# Reviewing a nanobody against an ABM domain-containing protein

The target is an ABM domain-containing protein from Alphaproteobacteria, and the sequence used here may cover just one domain of it.

Target sequence: MYARIAEFQSTSKVNCDMIIAFFQNVMIPRNIKNGQLSCEVYRVSETTGFVISSFKNKADATKVMKIMADELNEVKGNTKIKLIEGERIFRIDQ

Starting nanobody (VHH): DVQLVESGGGLVQPGGSLRLSCAASESISKIYFLAWYRQGPGEQRELVAVINKDNLAKYADSVKGRFTISRDNAKNMVYLLMSNLRPEDTAVYYCNRLDREPWGQGTQVTVSS

The predicted pose of the binder on its target:
């Protein structure tokens, strides 16, 4: 299992609302169809949040990143995006 | 760079309607975000409506239910239909690719009795 966390910070609430809606309605559904296993979107403030994405392996995460690269470039005009990713080394469920 | 030219502004009474137009210099069919901004006197430019490539639209709370953004990819046009206009909607309105240079000259909307 492999995960990517994307932190985002928009310049305004309205832009943040559109970026979240764009994630939820356009990018995430397509990414799931192309090998992403799960996606969770979290809102931290009116202008900030993060996304947790999971994949079977790093290769699938890289594939999905290539598919969405142009879209990420479109949003970066007034939304900062920071990415971290890595292999899962431990899991426990309730 | 895509040039975006705004038109259709004018003087309108409160409660009136107006349609703004935005003509693009090249095809908009592959442009992911198209938006309307406005700037009132002494204010910063604010995003009021945005529409994506699949026609999903989002609005500022101050204009929800009154304004409608649309795009016509065949004509390379973006529209803002404004209804039930209020004096606080008075501003210069700009069409843009989600806060990207270059900005057009805008079109003035004045809501006054």

The site on the target is mostly helical. One stretch, from K13 to V26, presents the hydrophobic side chains of V14, M18, I19 and F22. Another contributes E71, E74 and V75, followed by G77 and N78 in a loop. Residues are numbered sequentially along each chain, with no antibody scheme applied.

Every structure and outcome below is computed rather than measured, with effects on binding judged from models of the complex. Each round makes one or more substitutions in the working design, meaning the best nanobody up to that point.

## Round 1: D99Y

The binder's D99, in CDR3, rests against the target's loop residue N78. Of the working design and the D99Y variant, the better predicted binder is the working design. The variant cannot be placed reliably on the target, so its contacts are unknown. A bulky ring may be hard to fit beside this loop.

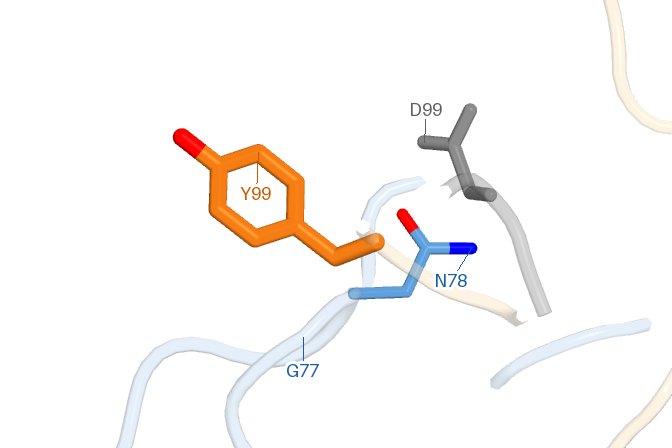
D99Y near target G77 and N78, with the old side chain in gray, the new one in orange and target residues in blue. Here and below, any dashes link polar atoms that lie close in one sampled model; a bond that most other predictions lack is treated as absent in the text.

## Round 2: Y59P

Y59, in the binder's CDR2, only grazes target V14. Carrying Y59P, the nanobody is predicted to bind worse than the working design, and no dependable binding mode emerges. With so little direct contact to lose, the cause may lie in the backbone, which proline constrains and deprives of a hydrogen-bond donor.

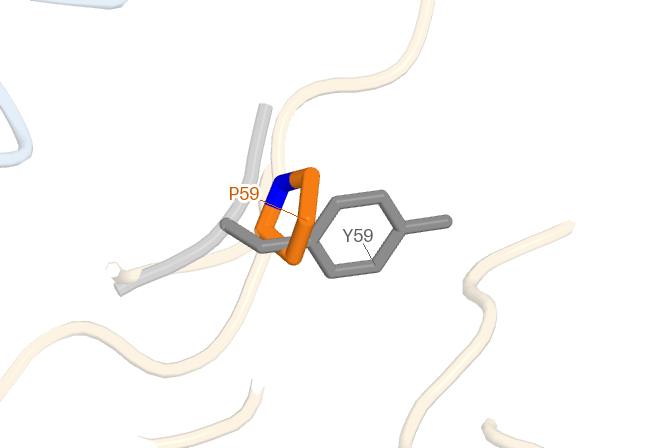
Y59P, with the variant laid onto the earlier design's pose and no target residue near enough to draw.

## Round 3: Y32L, F33L and R97K

In the binder's CDR1, Y32 lies against target F22, E71 and E74, while F33 meets target M18, F22, E74 and V75. R97, in CDR3, forms a salt bridge with target E74. Against the working design, the triple substitution is computed to be weaker.

The modelled complex is too uncertain to read. Leucine lacks the flat face of an aromatic ring, and lysine keeps arginine's charge without its forked hydrogen-bonding group. Any of these changes could be responsible.

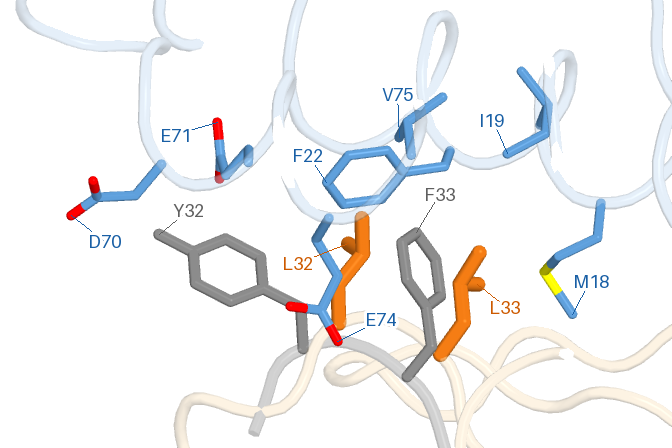
Y32L and F33L among target residues including M18, F22, E71, E74 and V75.

## Round 4: D54H

The binder's D54, in CDR2, makes marginal contact with target V26. Between the D54H variant and the working design, the prediction favors the working design. The variant has no well-defined position on the target. A small acid has become a larger, mostly neutral ring, but the original contact is too slight to explain the loss.

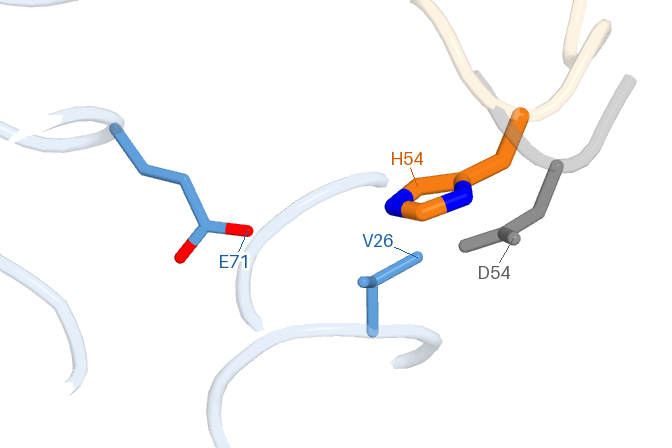
D54H with target V26 and E71.

## Round 5: V50W

V50, in the binder's CDR2, sits against target M18. With V50W, the nanobody is expected to bind less well than the working design, and the model offers no trustworthy arrangement of the pair. Binder F33 and K58 already crowd around the same methionine, so there may be too little room for tryptophan.

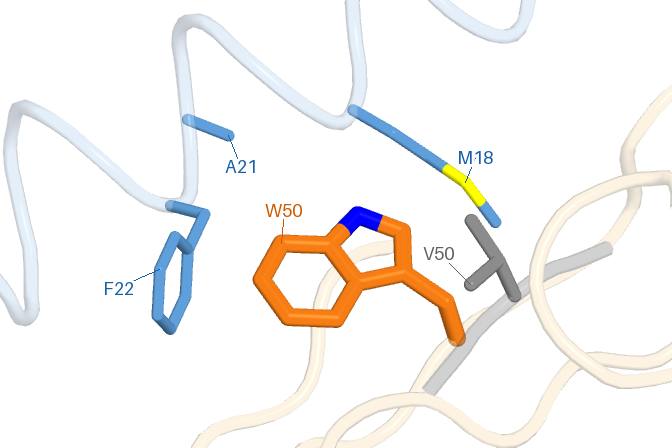
V50W beside target M18, A21 and F22.

## Round 6: L34M

The binder's L34, in CDR1, has no consistent contact with the target. L34M and the working design come out about equivalent in predicted binding, and the substitution is not kept.

Methionine makes no steady contact either. Elsewhere, binder R97 loses its salt bridge to target E74, and binder D99 no longer packs against target N78. This suggests that neither interaction is decisive here.

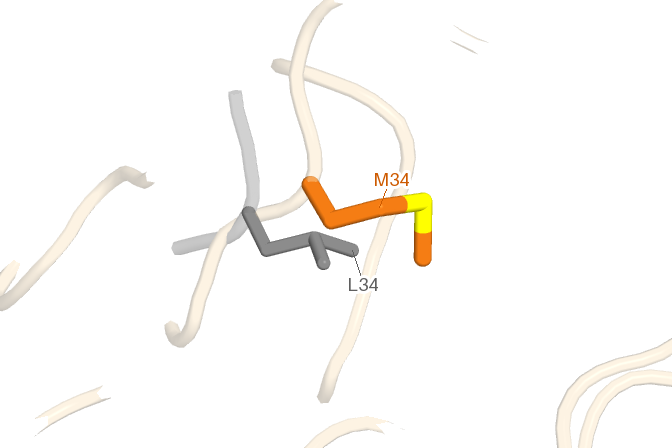
L34M, with no target residue close enough to show.

## Round 7: F33I, D99N and R100E

Binder F33 touches target M18, F22, E74 and V75, and binder D99 touches target N78. R100, in CDR3, packs and forms a salt bridge with target E74, and also hydrogen-bonds to the backbone of target N73. Of the two designs, the working design is the better binder in the prediction.

The variant's placement is unreliable. R100E puts a negative charge where it could repel target E74, and F33I removes a central ring, but the effects of the three substitutions cannot be separated.

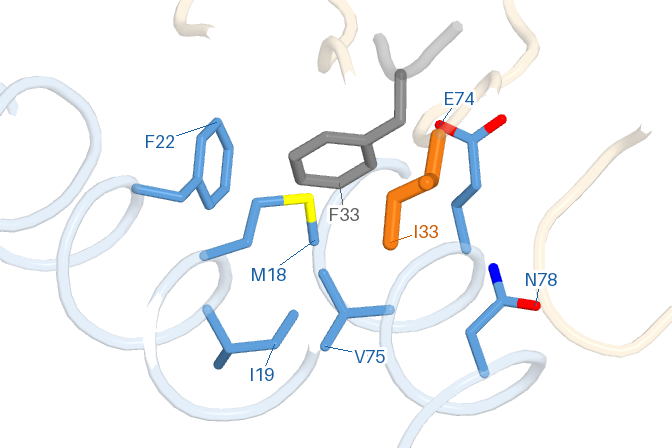
F33I with target M18, I19, F22, E74, V75 and N78.

## Round 8: N52L, L56Y and Y59L

All three positions belong to the binder's CDR2. N52 brushes target F22 and V26, L56 leans on target N25, and Y59 just reaches target V14. Carrying these substitutions, the nanobody is modelled as binding worse than the working design. No credible complex is available to show whether the extra bulk at 56 or either new leucine is at fault.

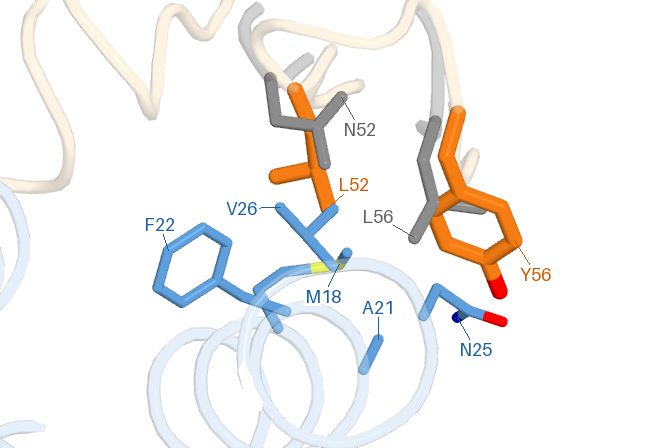
L56Y and N52L facing target M18, A21, F22, N25 and V26.

## Round 9: V50F, I51V and K58F

These CDR2 residues gather around target M18. Binder V50 packs against it, I51 skims it, and K58 contacts both it and target A21. Compared with the working design, the variant's predicted binding is weaker.

Its contacts cannot be assigned with confidence. Crowding by a ring at position 50 would agree with the V50W result, although the other substitutions may contribute. The starting sequence is still the working design.

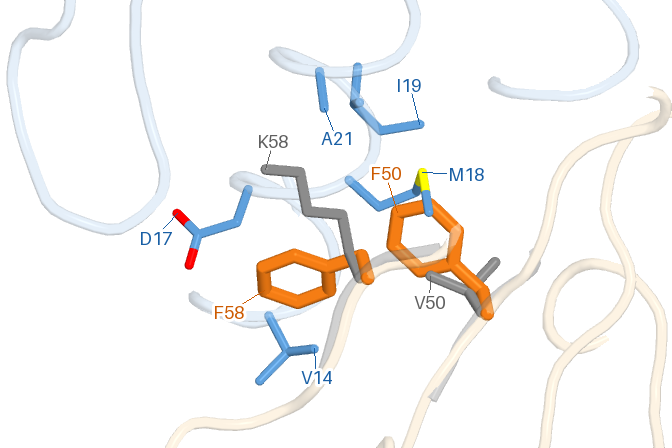
K58F and V50F, laid onto the earlier design's pose, with target V14, D17, M18, I19 and A21.

## Round 10: K53R

The binder's K53, in CDR2, makes no lasting contact with the target. Of the working design and the K53R variant, the better predicted binder is the variant, so K53R is carried forward.

Arginine keeps the positive charge and likewise finds no steady partner, while binder D99 loosens from target N78. The contacts do not explain the gain.

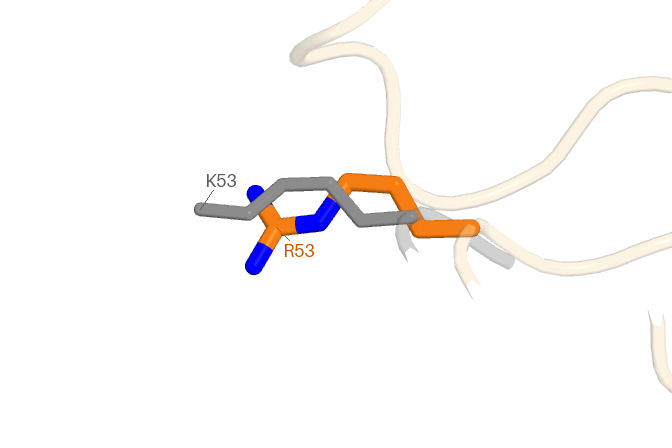
K53R, with no target residue within drawing range.

## Round 11: F33I

In the working design, binder F33 nestles among target M18, I19, F22, E74 and V75. Carrying F33I alone, the nanobody is predicted to bind far worse, and it no longer settles into a convincing pose. The phenyl ring spans both helical stretches of the site, and the shorter, branched isoleucine probably cannot fill that space despite being hydrophobic.

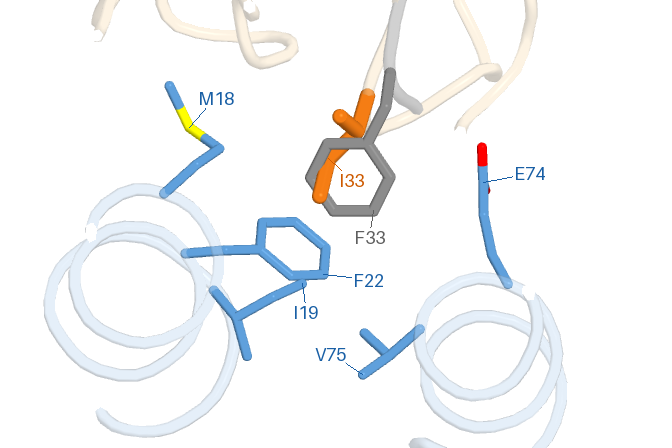
F33I surrounded by target M18, I19, F22, E74 and V75.

## Round 12: F33L, I51L and D99E

Binder F33 starts with the same neighbors as in the previous round. Binder I51 lightly touches target M18, and D99 now only skirts target G77 and N78. Set against the working design, this variant is computed to be far weaker.

No reliable interface is modelled. Loss of the ring is the leading suspect given the F33I result, but F33L is not tested alone.

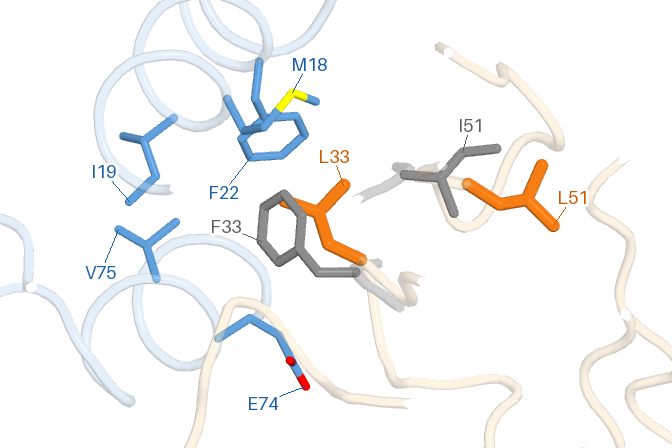
F33L and I51L with target M18, I19, F22, E74 and V75.

## Round 13: N52M

The binder's N52, in CDR2, now lies against target M18. Between the working design and the N52M variant, the prediction favors the variant, and N52M joins K53R.

M52 keeps the contact with target M18 and extends to target F22 and V26. A flexible, nonpolar chain plausibly suits this hydrophobic helix face better than a short polar amide. Leucine at this position was part of a weaker variant in round 8, but came with other substitutions.

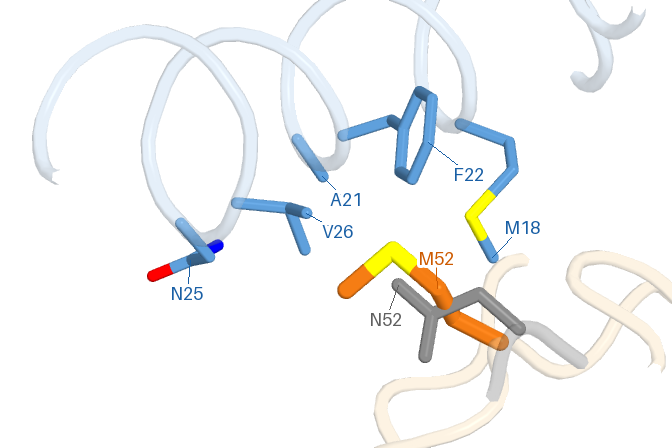
N52M alongside target M18, A21, F22, N25 and V26.

## Round 14: F33H

With M52 in place, binder F33 contacts target M18, I19 and F22. With F33H, the nanobody is expected to bind far worse than the working design, and its position on the target becomes uncertain. Histidine is aromatic but smaller and more polar, which suggests that this hydrophobic patch needs more than just a ring.

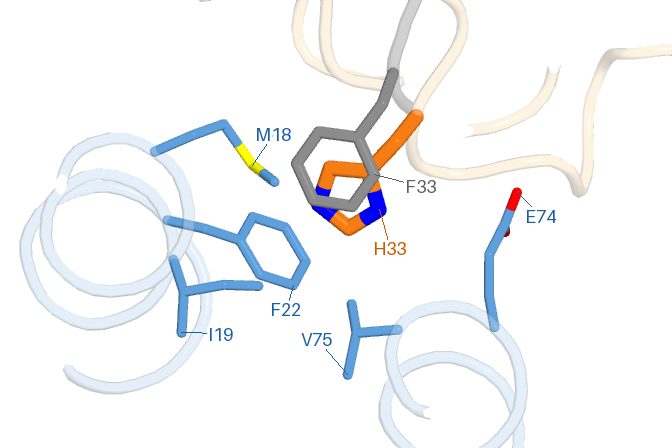
F33H near target M18, I19, F22, E74 and V75.

## Round 15: M52I

Binder M52 lies across target M18, F22 and V26. Relative to the working design, M52I is far weaker in predicted binding.

I52 still meets target M18 and F22 but no longer packs against V26. Binder F33 gains contact with target E74 and V75, and binder L98 with target M18, without making up the difference. Methionine's reach and unbranched shape appear to matter, beyond hydrophobicity alone.

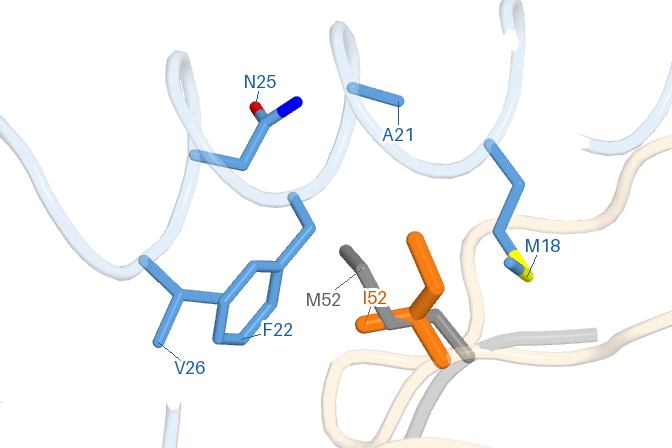
M52I with target M18, A21, F22, N25 and V26.

## Round 16: F33Q

Binder F33 again starts against target M18, I19 and F22. Of the working design and the F33Q variant, the working design is by far the better predicted binder. The variant yields no interpretable complex. Glutamine's polar amide is probably a poor match for these nonpolar side chains, and it lacks the ring's broad packing surface.

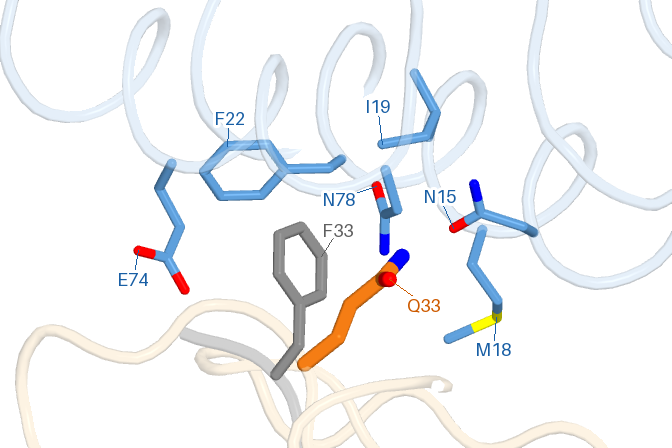
F33Q among target N15, M18, I19, F22, E74 and N78.

## Round 17: A57D, Y59F and L98F

In the binder's CDR2, A57 grazes target M18 and Y59 grazes target V14. L98, in CDR3, rests on target N78. Carrying all three substitutions, the nanobody is predicted to bind better than the working design, and all are kept.

D57 and F59 stay as peripheral as their predecessors. F98 packs against target N15, M18, I19 and N78 and makes a backbone hydrogen bond to N78. Binder Y32 gains a hydrogen bond to target E71, and binder F33 trades target I19 for V75. The larger ring at 98 could help by linking the helix to the loop, but no variant isolates it, so the gain belongs to the set.

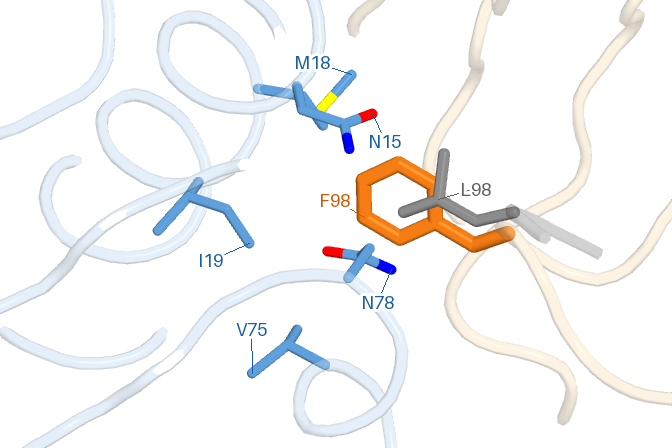
L98F with target N15, M18, I19, V75 and N78.

## The design with N52M, K53R, A57D, Y59F and L98F

The best design overall is: DVQLVESGGGLVQPGGSLRLSCAASESISKIYFLAWYRQGPGEQRELVAVIMRDNLDKFADSVKGRFTISRDNAKNMVYLLMSNLRPEDTAVYYCNRFDREPWGQGTQVTVSS

It is predicted to bind far better than the starting nanobody, although confidence in its modelled interface is only moderate.

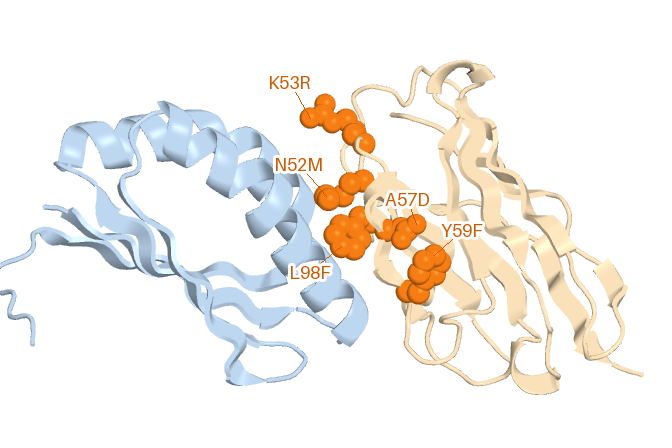
The whole final complex, with the target in pale blue, the binder in pale orange and the side chains that differ from the start as orange spheres.

## What this target wants from a binder

The predictions favor closely fitted hydrophobic side chains around target M18 and F22. The strongest evidence is for phenylalanine at binder position 33, where isoleucine, histidine and glutamine each cause a large predicted loss. Position 52 favors methionine, which reaches target V26 and outperforms both asparagine and isoleucine. Position 50 appears best left compact. Phenylalanine at 98 is favored in combination with D57 and F59, and arginine at 53 helps for reasons the contacts do not reveal.

Around this core, binder Y32 lies against target F22 and hydrogen-bonds to target E71. Binder L47 covers target V14 and N15, while binder L56 and K58 flank target M18. Charges pair up at the edges: binder R97 and R100 with target E74, and binder D61 with target K13. None of these salt bridges is tested by a single substitution, nor is the possible repulsion between binder K64 and target K13.

The predictions argue against replacing the binder's F33, and against large rings at 50 or 99, isoleucine at 52, histidine at 54 and proline at 59. An acid facing target E74 is also best avoided, though that advice rests on general chemistry and one combined variant.